The target is 4a-hydroxytetrahydrobiopterin dehydratase from a Flavobacteriaceae bacterium.

Target sequence: MTLYTSNTYAIALEEAAEHWHWLNGALNAEFLFLDFKEAFAFMQQVANLAENHQHHPDWQNIYNKVQIRLHTHDQKAVTDLDIELAKSISALYEKLISAKI

Starting minibinder: SLDKMKEKFELRLEYSVKTRELNEDEAEKVLKIFDEMMEKFKDKLEKGEASAEDLEKAVEDLLKDEKDEAVKKFVRIVVLGRFKFAAAQ

This is the structural model for those sequences.
């Protein structure tokens, strides 16, 4: 299992790097939607991704905003589990917003 | 493909205004910074010579007098992230 640092996480994320930033030993993202219903629908789909990955985010929703924090508690670090889930979440977000642009 | 990078960025930026992540004045500032980054790094990106460190320094130089936290956050995450990805290609 690979552990990541503030210097290595972005390369591993590939195109998803534009959504995530390093803060306090975790990957952090903020996703905004047109309204609350779109934000909640996104969260329902992220929940499916989390179950498929068997890895789950720390997150919150405020109106049209979804804030997501990923880290691997057992490792006290960012791992491949966080990177792979982050990439899946970013791909989902891009798919959803491409339908709205 | 660097030409497509700007086109894709403009679409992403338009969406940021629709969601009120940025207002129109903030989006205009961000676009200007994106264009300055492209002007500075287009040749280095094409040659595979752009380093993450140089990109980070350029972003901070462009933001040195910027006080708008939404602009700084968006540039540091979205703009810089796109240039780092382009540099890694």
């Amino acid at each position: 299992m690979t552990l990541y640092t503030s210097n290595t996480y972005a390369i591993a994320l590939e195109e998803a790097a534009e959504h995530w930033h390093w803060l306090n030993g975790a990957l952090n993202a903020e996703f905004l939607f047109l309204d609350f219903k779109e934000a909640f629908a996104f969260m329902q789909q992220v929940a499916n991704l989390a179950e498929n990955h068997q890895h789950h985010p720390d997150w919150q929703n405020i109106y049209n905003k979804v804030q997501i924090r990923l880290h691997t508690h057992d490792q006290k670090a960012v791992t491949d589990l966080d990177i792979e889930l982050a990439k899946s979440i970013s791909a989902l977000y891009e798919k959803l917003i491409s339908a709205k642009i | 493909s660097l030409d497509k990078m700007k086109e894709k960025f403009e679409l992403r930026l338009e969406y940021s205004v629709k969601t009120r992540e940025l207002n129109e004045d903030e989006a205009e500032k961000v676009l200007k910074i994106f264009d300055e980054m492209m002007e500075k790094f287009k040749d280095k990106l094409e040659k595979g010579e752009a380093s993450a460190e140089d990109l980070e320094k350029a972003v901070e130089d462009l933001l040195k007098d910027e006080k708008d936290e939404a602009v700084k956050k968006f540039v540091r995450i979205v703009v810089l992230g796109r240039f780092k990805f382009a540099a890694a290609q």

All structures and binding outcomes here are computed predictions, and none comes from an experiment.

Problem: Binder R82 and F85 lie in helix 4. R82 forms a salt bridge with target E18, and F85 rests against target E14 and E15. The claim is that R82->M + F85->S would impair predicted recognition of the target. True?

Solution: True, recognition is predicted to suffer. M82 still touches E18 but cannot pair with its charge, and binder K8 takes up a salt bridge there. S85 hydrogen-bonds to the backbone of E14. These new bonds probably fail to repay the loss of the arginine, the aromatic ring, or both. The starting design remains the parent, the design on which the next variant is built.

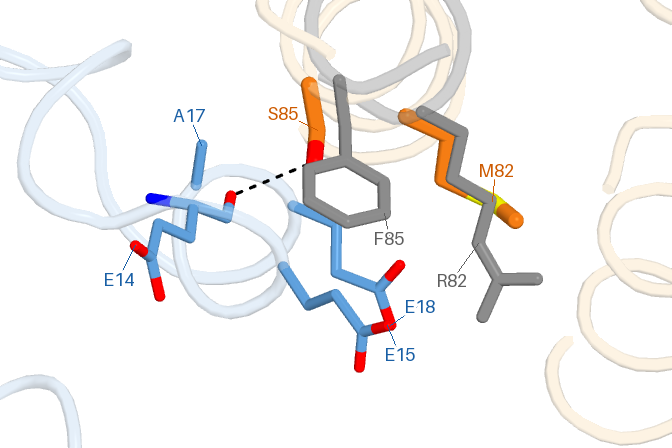
R82->M + F85->S near target E14, E15 and E18, with old side chains in gray, new ones in orange and target residues in blue. Each close-up shows one of several predicted models, with close polar atoms joined by dashes; some don't hold up in repeat predictions, and the text doesn't count them.

Problem: Binder Y15, in helix 1, lies against target L34, Y93, I97 and I101, while binder E21, in a loop, touches target L32. Is predicted binding weaker or stronger with Y15->R + E21->N?

Solution: Much weaker, and no reliable bound structure emerges. A charged arginine probably suits this hydrophobic patch poorly, though N21 may share the blame. The parent stays.

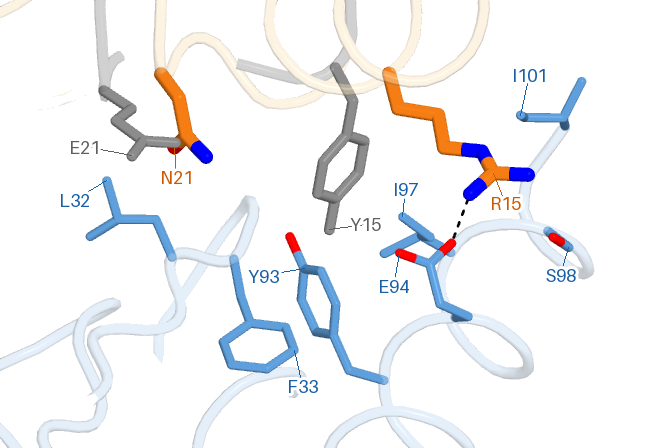
Y15->R + E21->N, with target residues including L32, Y93, I97 and I101.

Problem: E21->M + R82->N replaces the loop residue beside target L32 and the arginine paired with target E18. True or false: predicted binding changes very little from the parent's.

Solution: False; it deteriorates sharply, and the binder's placement becomes uncertain. Asparagine is short and neutral, so it cannot reproduce the salt bridge. That is a plausible cause, but the effect of M21 cannot be separated from it. The variant is dropped.

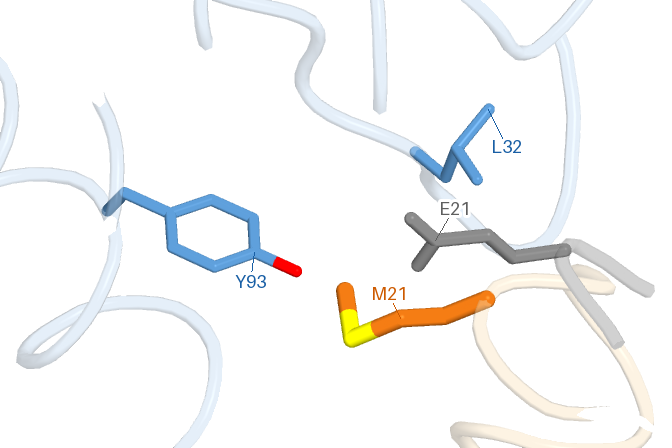
E21->M beside target L32 and Y93.

Problem: Binder R12, in helix 1, only grazes target E18, Y93 and I97. Is the binder predicted to bind better with R12->V?

Solution: No, far worse, with no dependable complex. The arginine's faint contacts do not explain so large a loss. Its positive charge near E18 may matter, or valine, which branches close to the backbone, may unsettle the helix. R12 stays.

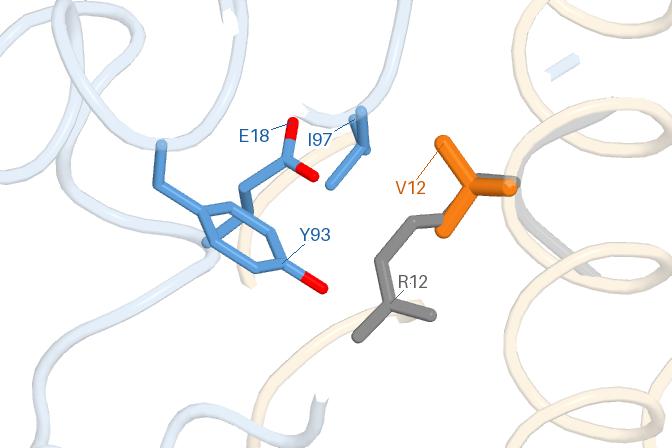
R12->V, laid onto the parent's pose, near target E18, Y93 and I97.

Problem: Binder T19, in helix 1, nestles against target L32, F33 and L34 and has a backbone hydrogen bond with target N64. Binder I77, in helix 4, meets target H19 and H21. Would T19->L + I77->H impair predicted recognition?

Solution: Yes, severely, and the model cannot place the binder with confidence. Leucine may be too long for the threonine's niche, or the polar histidine ring may fit badly where isoleucine sat. Neither replacement is kept.

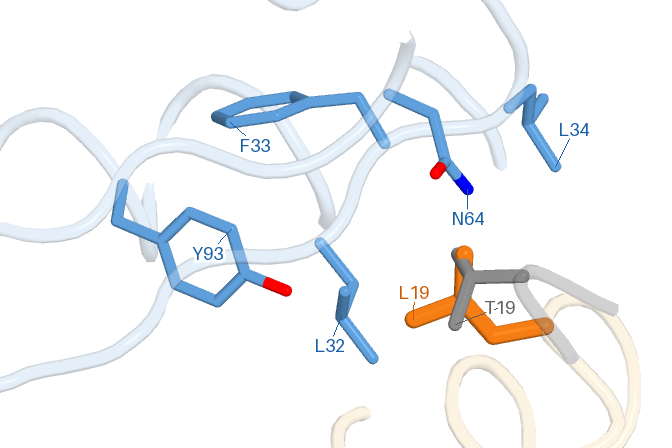
T19->L among target L32, F33, L34 and N64.

Problem: Binder K73, in helix 4, forms a salt bridge with target E30, and binder F85 covers target E14 and E15. Is the binder expected to hold more weakly or more strongly with K73->E + F85->Q?

Solution: Far more weakly, with no trustworthy binding arrangement. The charge reversal would set glutamate against glutamate, while glutamine lacks the broad face of phenylalanine. Either could account for the loss, and the parent is unchanged.

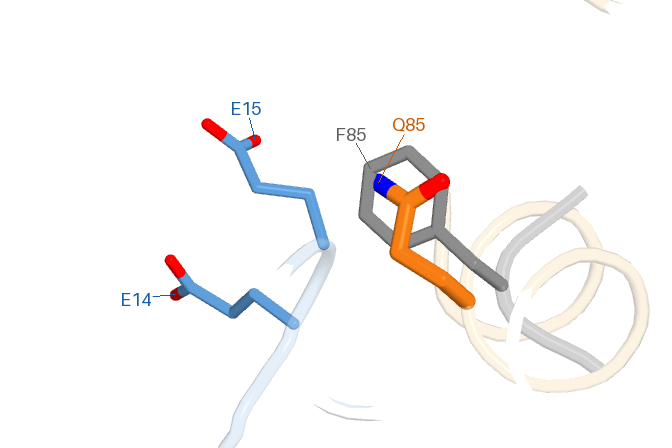
F85->Q next to target E14 and E15.

Problem: E21->D + I77->V shortens the binder side chains that touch target L32 and target H19 and H21, respectively. True or false: the computed binding hardly changes.

Solution: False; it falls steeply, and no convincing complex is found. Each replacement preserves chemical character and removes just one carbon, which suggests that reach matters at one or both positions. The parent is retained.

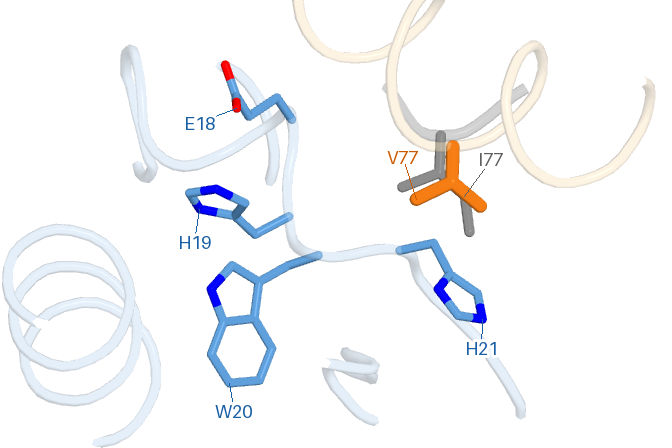
I77->V near target E18, H19 and H21.

Problem: Binder G81, in helix 4, brushes target A17 and E18, next to the salt bridge from binder R82 to E18. Does G81->P + R82->K give better predicted binding?

Solution: No, much worse, and the bound position is unresolved. Proline lacks the backbone NH that a helix needs and adds bulk close to the target, so it is the likelier culprit. Lysine keeps the charge, but its own effect is unknown. Both are discarded.

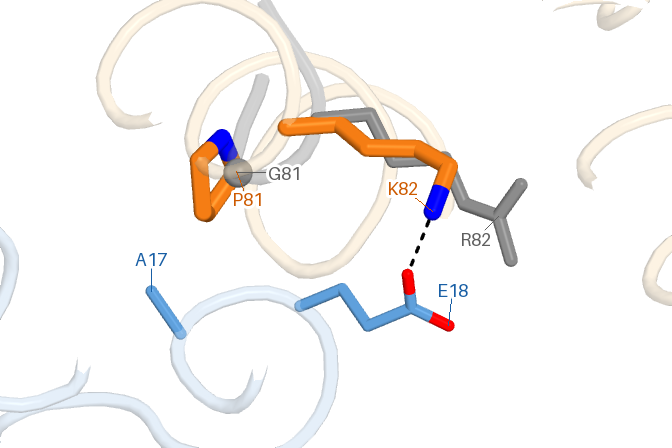
G81->P + R82->K facing target A17 and E18.

Problem: Binder T19 contacts target L32, F33, L34 and N64, and binder E21 also leans on L32. The claim is that T19->I + E21->R would impair predicted recognition. True?

Solution: True, and by a wide margin; the prediction settles on no reliable pose. Isoleucine, like leucine, may crowd position 19. The charge reversal at position 21 could equally be responsible. The starting design is still the parent.

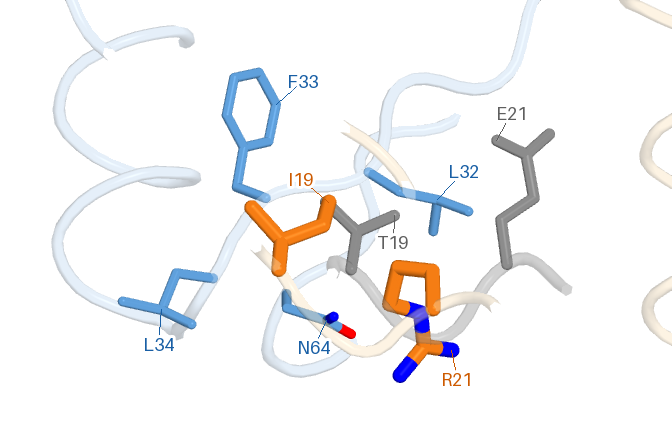
T19->I + E21->R around target L32, F33, L34 and N64.

Problem: T19->V exchanges a hydroxyl for a methyl group on the binder residue facing target L32, F33 and L34. Is predicted binding weaker or stronger?

Solution: Stronger. V19 keeps those contacts and the backbone hydrogen bond with target N64. Nearby, binder Y15 leaves L34 and hydrogen-bonds to the backbone of L32, while binder K18 reaches L34 and hydrogen-bonds to the backbone of target K100. Valine probably succeeds by matching threonine's shape while offering a nonpolar surface to nonpolar neighbors, without the extra bulk of leucine or isoleucine. This variant becomes the parent.

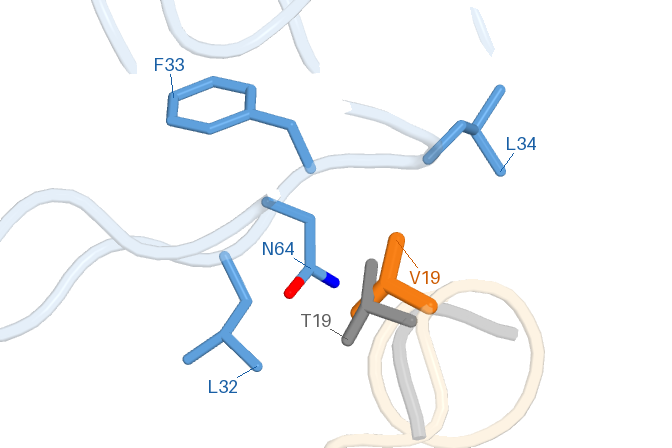
T19->V against target L32, F33, L34 and N64.

Problem: Binder K6 has no lasting contact with the target. Binder Y15 now touches target Y93, I97 and I101 and bonds to the backbone of L32. True or false: K6->R + Y15->W leaves predicted binding almost unchanged.

Solution: False; it improves. W15 lies against target L34, I97 and K100 and hydrogen-bonds to Y93, although binder K18 loses its contacts with L34 and K100. The larger ring system plausibly covers this hydrophobic patch well while still offering a hydrogen bond donor. R6 makes no steady contact, so W15 is the likelier source of the gain, but it is not tested alone. Both replacements join the parent.

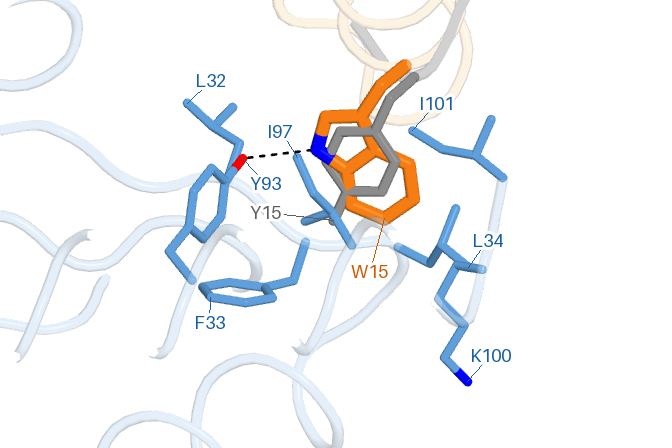
Y15->W, with target residues including L34, Y93, I97 and K100.

Problem: Binder E36, in helix 2, makes no persistent target contact, and binder K84, in helix 4, only skims target A10. Is the binder expected to bind better with E36->K + K84->L?

Solution: Yes, better. K36 has no steady contact either, and L84 still only skims A10, so the contacts do not explain the gain. Leucine may suit the nonpolar alanine or steady the helix, and K36 may help through overall charge. Both are carried forward.

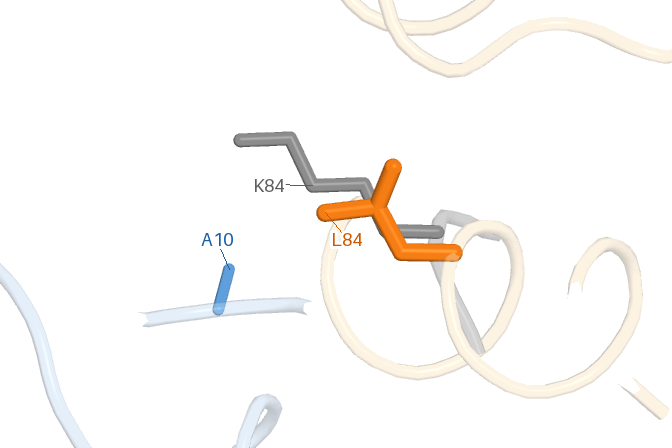
K84->L near target A10.

Problem: Binder G81 has no side chain and makes only glancing contact with target A17 and E18. Would G81->S impair predicted recognition of the target?

Solution: Yes, greatly. S81 presses against E18 and binder R12 gains a salt bridge with E18, but binder I77 loses contact with target H19. Even a small side chain seems to disturb the close approach of helix 4, which would also fit the proline variant. Added contacts need not mean a better fit, and G81 stays.

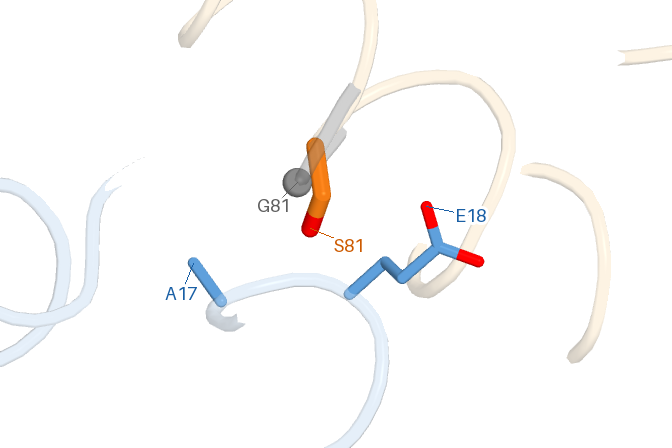
G81->S beside target A17 and E18.

Problem: Binder I77 rests on target H19 and H21. Does I77->L, which rearranges the same atoms, make predicted binding weaker or stronger?

Solution: Weaker. L77 touches target E18 and H19 and no longer meets H21. Isoleucine's particular shape appears to span the histidines better, a reading consistent with the variants carrying valine or histidine here. The parent keeps I77.

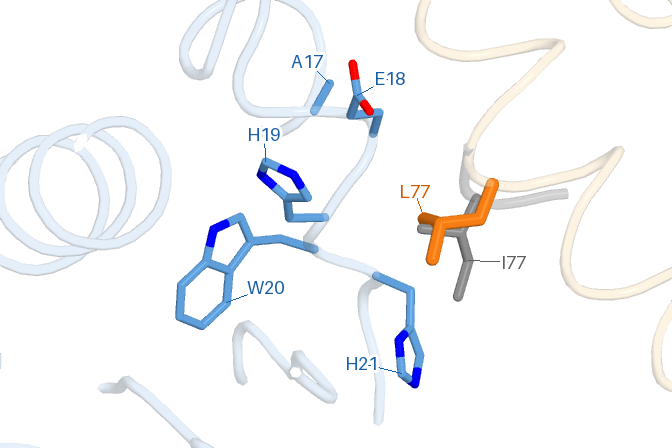
I77->L near target E18, H19 and H21.

Problem: In the current parent, binder R12 lightly touches target E18 and I97. True or false: R12->T makes little difference to predicted binding.

Solution: False; it deteriorates greatly. T12 has no steady target contact, though binder W15 gains one with target I101. Again the contacts explain little. Threonine and valine are both short, uncharged and branched near the backbone, so arginine's reach, charge or compatibility with a helix may be what counts. R12 is retained.

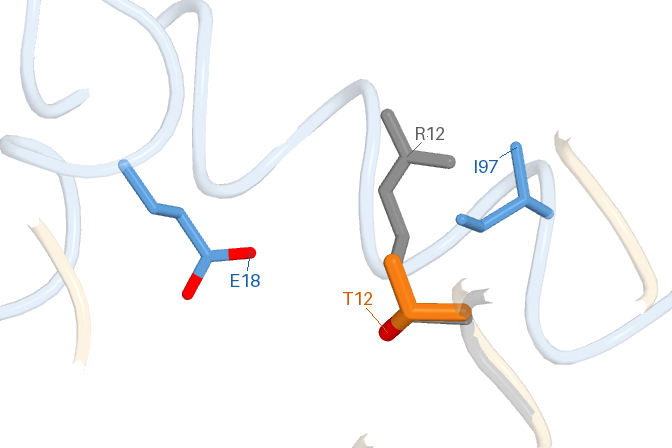
R12->T with target E18 and I97.

Problem: Binder L11, in helix 1, contacts target I101, and binder V78, in helix 4, just reaches target E18. Does L11->W + V78->F improve predicted binding?

Solution: No, it is far worse, and no credible complex forms in the model. One or both large rings may crowd the interface or the binder's own core. The parent stands.

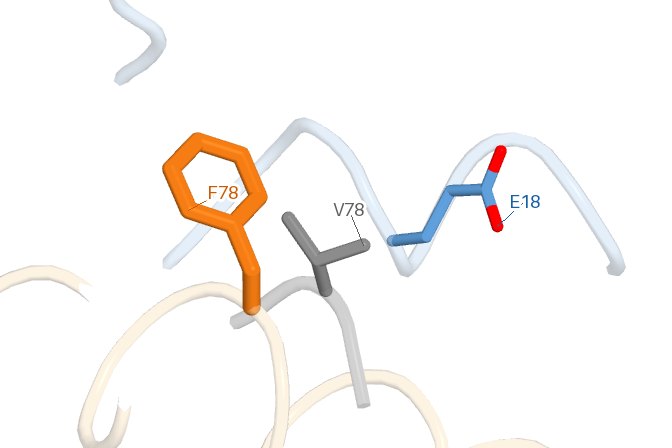
V78->F near target E18.

The best design overall carries K6->R + Y15->W + T19->V + E36->K + K84->L. It has a confidently modelled interface and is predicted to bind far better than the starting design.

Final minibinder: SLDKMREKFELRLEWSVKVRELNEDEAEKVLKIFDKMMEKFKDKLEKGEASAEDLEKAVEDLLKDEKDEAVKKFVRIVVLGRFLFAAAQ

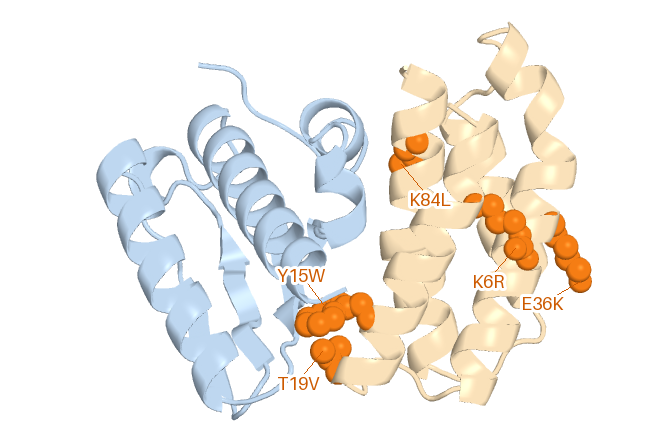
The whole final complex, with the target in pale blue, the binder in pale orange and side chains that differ from the start as orange spheres.

Against this target, the predictions favor a closely fitted nonpolar face on binder helix 1. Position 19 suits a compact valine against target L32, F33 and L34, with its backbone hydrogen bond to N64 preserved. Position 15 suits a large aromatic residue, with tryptophan covering target L34, I97 and K100 and bonding to Y93. Binder L11 and E21 flank this patch, touching target I101 and L32.

On helix 4, the favored design keeps positive side chains at 73 and 82, opposite target E30 and E18. It also keeps isoleucine at 77 against target H19 and H21, and phenylalanine at 85 over target E14 and E15. Binder G81 and R12 are worth preserving despite their faint contacts.

The predictions argue most directly against serine at 81, valine or threonine at 12, and leucine at 77. With less certainty, since these replacements come only in pairs, they also discourage removing the salt bridges or the ring at 85, placing a charge at 15, altering E21, and adding bulk at 11, 19 or 78.